The target is a lipoprotein from Algoriphagus, possibly a single domain of it.

Target sequence: MKINYLVAFATMLVFSFSCQEKENPIQACGVENPVANLTWLNERVEELESTEFGRNYSYISEVLYQGQTLFMEGNCCPNCNSVFTYYDCQGNLFEDEIASTEVTENKLIWKSESSLCTVGE

Starting antibody Fv, with VH and VL each numbered sequentially: VH: QVQLVQSGGEVKKPGASVKVSCKASGYTSDDLELSWVRQAPGQGLEWMGWIMPYNGKTNYEQKFQGRVTMTTDTSTGTAYMELRSLTSDDTAVYYCARAYPTGGGDEEEDGGAVWGQGTTVTVSS VL: DIQLTQSPDSLAVSLGERATINCKSSQSLLNSFLNKNYLAWYQQKPGQPPKLLIYWASTRVSGVPDRFSGSGSGTDFTLTISSLQAEDVAVYYCQQLKGKTSTFGGGTKVDIK

The predicted pose of the binder on its target:
Amino acid sequence: MKINYLVAFATMLVFSFSCQEKENPIQACGVENPVANLTWLNERVEELESTEFGRNYSYISEVLYQGQTLFMEGNCCPNCNSVFTYYDCQGNLFEDEIASTEVTENKLIWKSESSLCTVGE
Amino acid sequence: QVQLVQSGGEVKKPGASVKVSCKASGYTSDDLELSWVRQAPGQGLEWMGWIMPYNGKTNYEQKFQGRVTMTTDTSTGTAYMELRSLTSDDTAVYYCARAYPTGGGDEEEDGGAVWGQGTTVTVSS
Amino acid sequence: DIQLTQSPDSLAVSLGERATINCKSSQSLLNSFLNKNYLAWYQQKPGQPPKLLIYWASTRVSGVPDRFSGSGSGTDFTLTISSLQAEDVAVYYCQQLKGKTSTFGGGTKVDIK
Repeated sequence: MKINYLVAFATMLVFSFSCQEKENPIQACGVENPVANLTWLNERVEELESTEFGRNYSYISEVLYQGQTLFMEGNCCPNCNSVFTYYDCQGNLFEDEIASTEVTENKLIWKSESSLCTVGE
Repeated sequence: QVQLVQSGGEVKKPGASVKVSCKASGYTSDDLELSWVRQAPGQGLEWMGWIMPYNGKTNYEQKFQGRVTMTTDTSTGTAYMELRSLTSDDTAVYYCARAYPTGGGDEEEDGGAVWGQGTTVTVSS
Repeated sequence: DIQLTQSPDSLAVSLGERATINCKSSQSLLNSFLNKNYLAWYQQKPGQPPKLLIYWASTRVSGVPDRFSGSGSGTDFTLTISSLQAEDVAVYYCQQLKGKTSTFGGGTKVDIK
């Protein structure tokens, strides 16, 4: 005699929850999870994590500029200027002048776990 | 207490250059920009540009583009602003300024700004 | 480039009365990613550097008296001194921090009537 009534019920609930779409991992520059998989970006994040300012206020986003992926380093510092530093996929400073209206698809990819910034929450 | 201490006043002739220094005492952050602002006698505040010490990136107000150079020496915590081809219209008090965030547990209301004492530059023949 | 227009240029207010200073921006100062308006208010007394009073349009710096308040969003901003004191005689400037370059308003001189 098999008693499967709890298993059958749990199975139906599991199937209901398993119908959600696969999450898209963060992809940039041909890699998933660029903070983990672009060495230069990982090193920059470690530098930012090493300071109180970087931990509290810095963040990094992935953006599009004229079809090109750039990484944008910004901050949520109170009374600071809106200063952005842009990096290409190789970690070079993107030195071309960028108009703010030409930057799209701003996606947060890093802030410290102890960040005071509320973006991405 | 955080302070920005600037170099002393200067008198210059038209066509000369001036280089003003700004030294931080207290906190430092290479990831926080430093701005230069000037004020002509009896006039308002005029933003000139900023520099990011981390990477040396600068951004200048259009009217100063080509005449101004902002630099930092991170080993001494000193920033510099050089203004070239001076005219009498450049007579002003020149300030360096930086935000002083007080983040952490004390409150968002503890944000602040630090300004140097000002450097008077007089351009006269 | 973002232009700031302050009004009025000068203002005379009796002690204990309300002073109101306006700042209008040519472009929105709202950073929608951070949900903050990048406008600051400064006070400057003769012979002194400017002193920050308010950042993010409405957040008062610690130690600034409660009679100073900032309001507004987007393009229109106001500094209010609810009860003018003798020590409040100064020139007041708004500053935008949103653009690639920063700018100041033209200033508002506040005097006692």

All structures and binding effects described here are computed predictions, not laboratory measurements.

Round 1 pairs VH Tyr100Ser with VL Phe33Leu. Modelled in complex with the target, this variant seems to bind no differently from the starting design. VH position 100 makes no lasting contact with either side chain. VL Leu33 keeps the phenylalanine's contacts with target Tyr59, Asn106 and Val119 but loses Leu108, while VL Tyr42 gains a hydrogen bond to target Asn79. Neither mutation is kept.

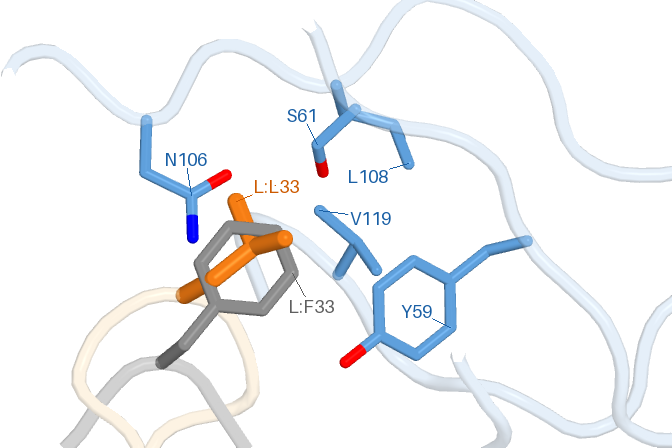
VL Phe33Leu with target Tyr59, Asn106, Leu108 and Val119, showing the old side chain in gray, the new one in orange and target residues in blue. In every panel, a dashed line is a polar contact in that particular model; the text follows the consensus of the predictions, so the two can differ.

Round 2 tries VL Phe33Ile. With it present, the binder's hold is predicted to stay about the same. Isoleucine still rests against target Tyr59 but exchanges Asn106, Leu108 and Val119 for Met72 and Phe84. This largely hydrophobic patch apparently accommodates several nonpolar shapes. The starting design stays in place.

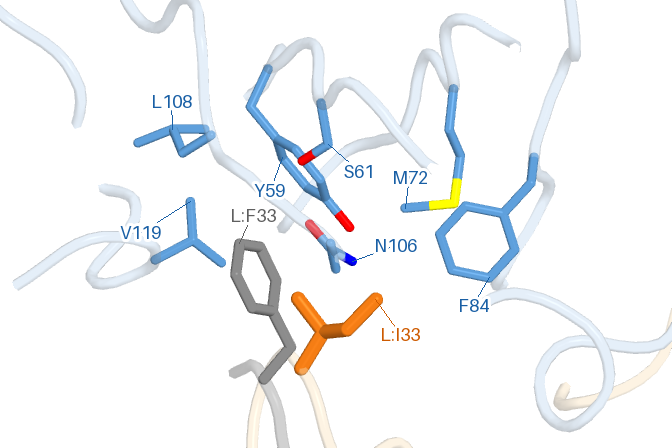
VL Phe33Ile with target Tyr59, Met72, Phe84, Asn106, Leu108 and Val119.

Round 3 introduces VL Gly99Asp in CDR-L3. One would expect this variant to bind about as tightly as the starting design. Glycine has no consistent contact, and aspartate only grazes target Ser82 and Ser100, so its charge seems to find no partner. New contacts from VL Leu34 to target Tyr59 and VL Tyr42 to target Asn79 bring no evident benefit, and the mutation is dropped.

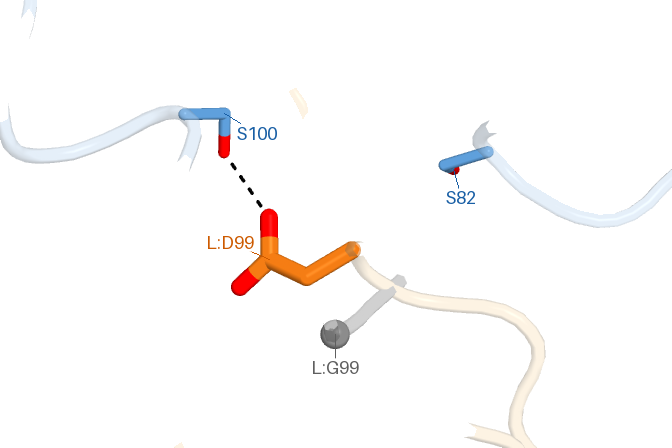
VL Gly99Asp with target Ser82 and Ser100.

Round 4 combines VH Asn55Val and VL Trp56Tyr, which probably leave binding about as tight as before, according to the prediction. In CDR-H2, VH Val55 gives up the contact with target Leu93 and merely brushes Arg44 and Glu73. In CDR-L2, VL Tyr56 lies against target Pro78, as tryptophan does, and adds a hydrogen bond to the Cys76 backbone. The binder also shifts, separating VH Pro101 from target Cys77 and VL Tyr55 from target Asn79. Gains and losses may cancel, and neither mutation is retained.

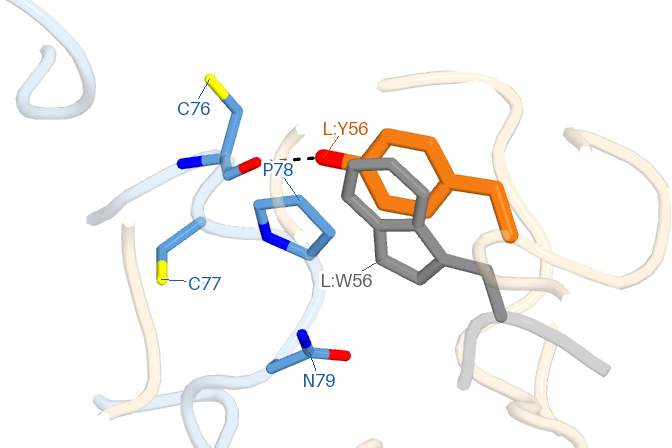
VL Trp56Tyr with target Cys76, Cys77, Pro78 and Asn79.

Round 5 makes VH Trp50Leu and VL Tyr55Trp. As a result, predicted affinity is neither gained nor lost. VH position 50 switches its packing from target Val83 to Asn81. VL Trp55, a framework residue, loses target Asn79 but keeps Pro78, which suggests that either aromatic ring can cover the proline. The starting design remains the best design so far.

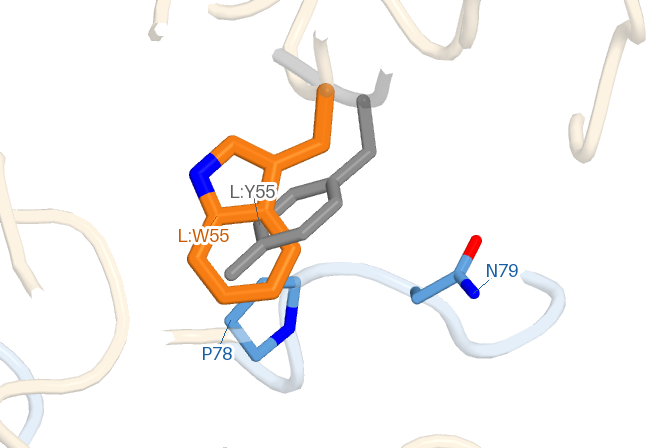
VL Tyr55Trp with target Pro78 and Asn79.

Round 6 tests VL Ser32Lys in CDR-L1, and the computed verdict is a gain in binding. Serine makes no stable contact, whereas lysine donates a hydrogen bond to the backbone of target Val103, plausibly because it is long enough to reach the carbonyl.

The binder also repositions. VH Asp31 gains a hydrogen bond to the target Phe53 backbone, VH Glu33 meets target Cys80, and VL Phe33 leaves target Tyr59, Leu108 and Val119 for Met72. The benefit may come from this rearrangement as well as the lysine's own bond. The mutation is carried forward.

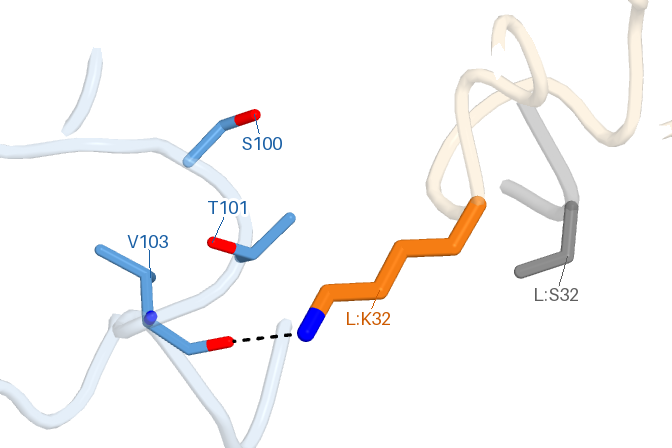
VL Ser32Lys with target Ser100, Thr101 and Val103.

Round 7 adds VH Ser29Asn in CDR-H1. In the modelled complex, the variant appears to bind much like the best design so far. Serine skims target Glu52, and asparagine skims both Glu52 and Phe53, so neither polar side chain engages firmly. The mutation is set aside.

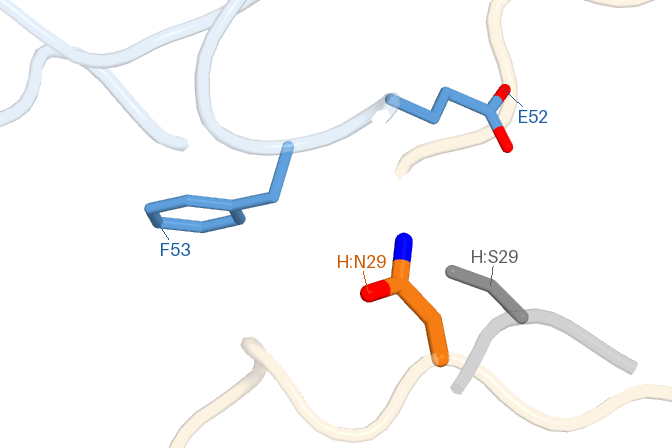
VH Ser29Asn with target Glu52 and Phe53.

Round 8 brings VH Ser29Gly together with VH Glu33Asp. With both present, the grip on the target is expected to hold steady. VH Gly29 loses only a faint contact with target Glu52. VH Glu33 packs against target Cys80 and Asn81 and bonds to the Asn81 backbone, while the shorter aspartate scarcely reaches target Phe53 and Cys80. VH Asp31 also stops packing against target Phe53.

New contacts may compensate: VH Met52 meets target Val83, VH Tyr54 meets target Arg44, and the VL Gly99 backbone bonds to target Asn81. Both mutations are discarded.

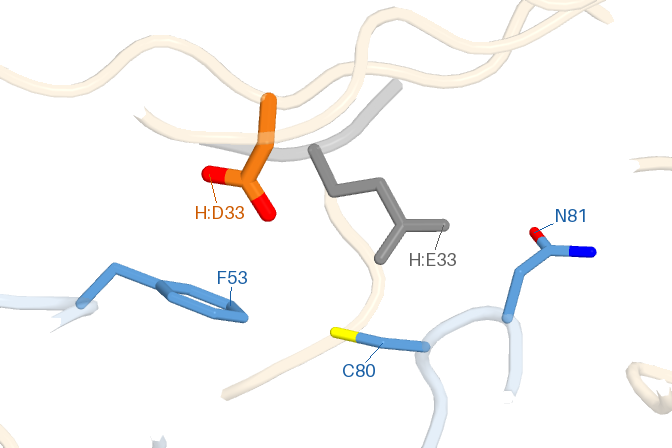
VH Glu33Asp with target Phe53, Cys80 and Asn81.

Round 9 makes VL Leu34Tyr in CDR-L1. One would expect it to bind more weakly than the best design so far. Leucine sits against target Tyr59 and Cys76; tyrosine keeps Cys76 but trades Tyr59 for Val119. Hydrogen bonds to the target backbone also disappear, from VL Lys32 to Val103 and from VH Asp31 to Phe53. The larger ring may fit poorly and disturb the arrangement reached in round 6. Leucine stays.

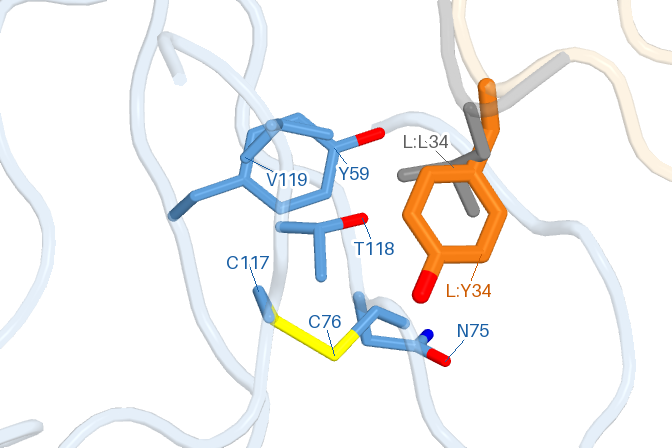
VL Leu34Tyr with target Tyr59, Cys76 and Val119.

Round 10 introduces VH Leu32Tyr in CDR-H1, which by the prediction probably tightens binding. The leucine touches target Phe53 in the starting design but by now has no dependable contact. Tyrosine packs against target Glu52, Phe53 and Tyr57 and hydrogen-bonds to Glu52. Its chemistry seems well matched to this site, offering a ring to the aromatic residues and a hydroxyl to the carboxylate. It joins VL Lys32 in the best design so far.

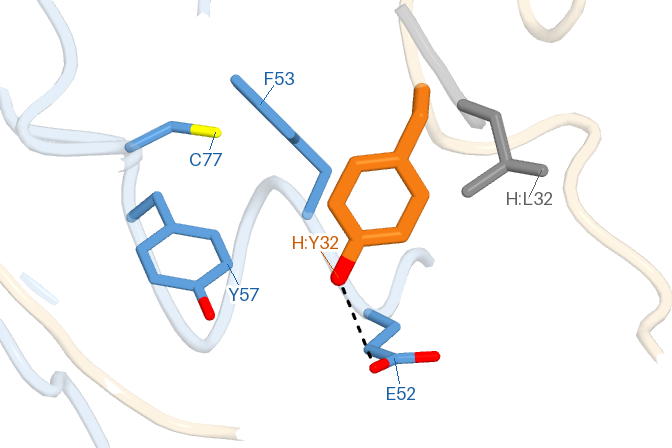
VH Leu32Tyr with target Glu52, Phe53, Tyr57 and Cys77.

Round 11 tries VH Gly104Asn in CDR-H3, resulting in no real gain or loss of predicted affinity. The glycine backbone hydrogen-bonds to target Tyr57, while asparagine makes no persistent contact. VH Pro101 loses target Pro78 and VL Tyr55 loses target Asn79, though VL Phe33 picks up target Ser100. The contacts do not explain why these losses cost so little. Glycine is retained.

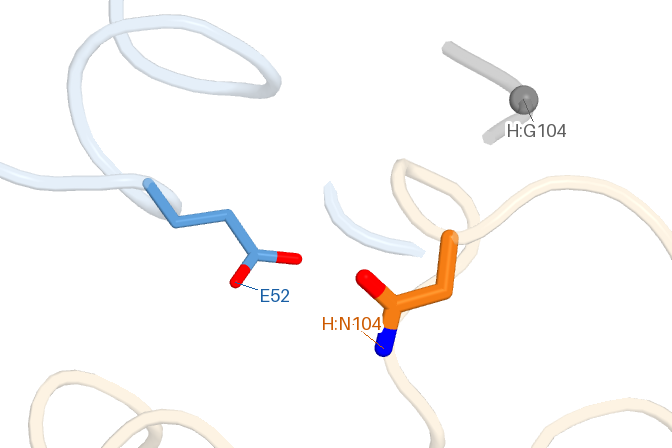
VH Gly104Asn with target Glu52, the earlier binder superimposed on the new pose.

Round 12 tests VL Tyr55Arg, and the computed call is a loss of binding. Tyrosine lies against target Pro78 and Asn79, whereas arginine makes only glancing contact with Pro78. Elsewhere, VH Tyr32 loses its hydrogen bond to target Glu52, and VH Pro101 comes away from target Tyr57 and Pro78. Since tryptophan is tolerated in round 5 without touching target Asn79, albeit alongside another mutation, the likelier problem is the missing aromatic face against the proline. Tyrosine stays.

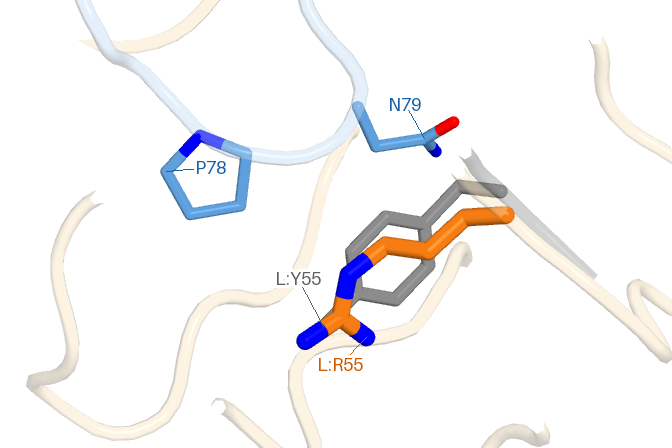
VL Tyr55Arg with target Pro78 and Asn79.

Round 13 changes neighbouring CDR-L3 residues with VL Lys98Ser and VL Gly99Tyr. Modelled with the target, the variant is seemingly a stronger binder than the best design so far. VL Lys98 lightly touches target Ser82 and Ser100, and serine keeps only the touch on Ser82. At VL position 99, a marginal contact gives way to hydrogen bonds from the tyrosine's backbone to target Asn81 and the Ser82 backbone.

VL Tyr38 moves from target Ser82 to Pro78 and bonds to the Cys77 backbone, while VL Asn31 loses its bond to target Ser82 and VL Tyr55 leaves target Asn79. Because the new bonds at VL position 99 use the main chain, the gain may reflect a better-placed loop more than the ring itself. Neither mutation can be credited alone, and both are kept.

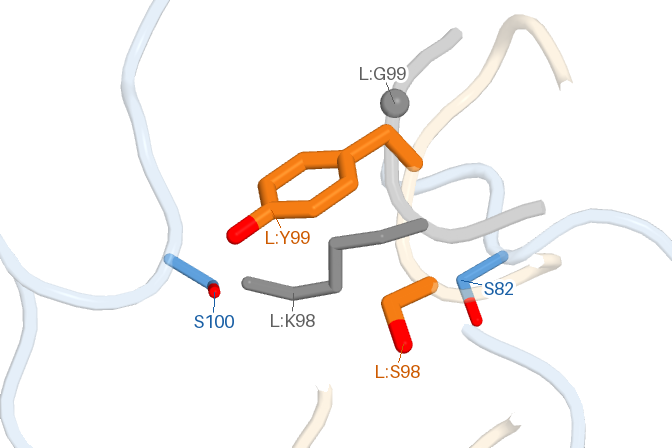
VL Gly99Tyr and VL Lys98Ser with target Ser82 and Ser100.

Round 14 makes VL Ser98Asn. With asparagine present, the hold on the target is predicted to remain much the same. Both residues only brush target Ser82, suggesting that neither side chain contributes much directly. Serine is retained.

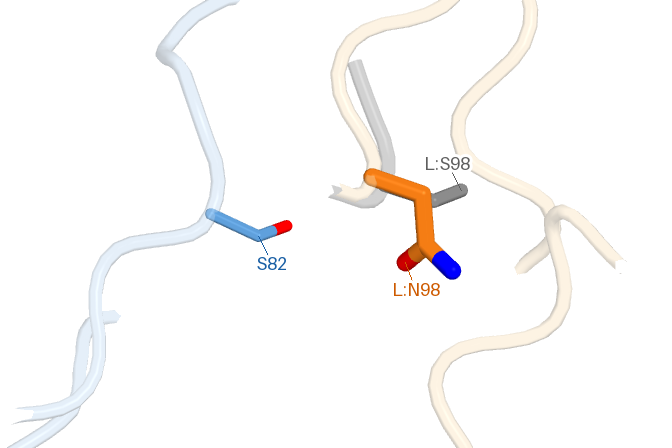
VL Ser98Asn with target Ser82.

The best design overall comes from round 13 and carries VH Leu32Tyr with VL Ser32Lys, Lys98Ser and Gly99Tyr. It is predicted to bind far better than the starting design, and its interface is modelled with confidence.

Final sequence: VH: QVQLVQSGGEVKKPGASVKVSCKASGYTSDDYELSWVRQAPGQGLEWMGWIMPYNGKTNYEQKFQGRVTMTTDTSTGTAYMELRSLTSDDTAVYYCARAYPTGGGDEEEDGGAVWGQGTTVTVSS VL: DIQLTQSPDSLAVSLGERATINCKSSQSLLNKFLNKNYLAWYQQKPGQPPKLLIYWASTRVSGVPDRFSGSGSGTDFTLTISSLQAEDVAVYYCQQLSYKTSTFGGGTKVDIK

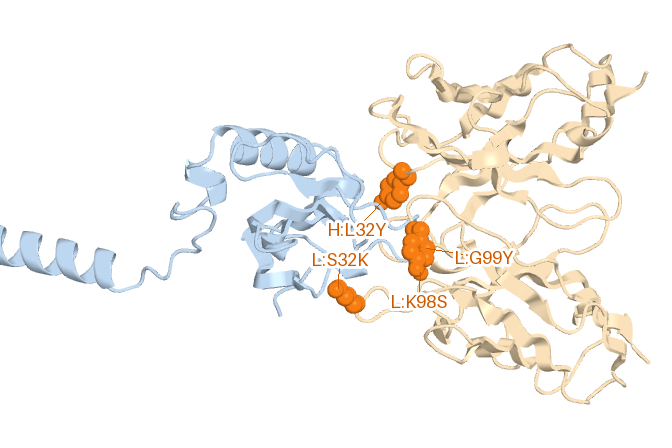
The whole final complex, with the target in pale blue, the binder in pale orange and side chains that differ from the start as orange spheres.

The predictions favor a binder that follows the target loop from Cys76 to Val83 with both packing and backbone hydrogen bonds. Aromatic side chains at VL 38, 55 and 56 meet target Pro78. The backbones of VL 97, 99 and 100 bond to target Ser82, an arrangement seen with the favored VL Ser98 and Tyr99 pair. VH Glu33 and Trp50 contact target Asn81, though each can be replaced in a paired mutation at no clear predicted cost, and VL Lys100 forms a salt bridge with target Glu97.

Beyond that loop, the predictions favor tyrosine at VH 32 for target Glu52, Phe53 and Tyr57, and a long hydrogen-bond donor such as lysine at VL 32 for the target backbone at Ser100 and Val103. VL 33 accepts several hydrophobic side chains, at least in the starting pose, while the changes tried at VH 29 and 104 offer no advantage. They favor keeping leucine at VL 34 and an aromatic ring at VL 55, and avoiding a bulky tyrosine at the former or a charged arginine at the latter.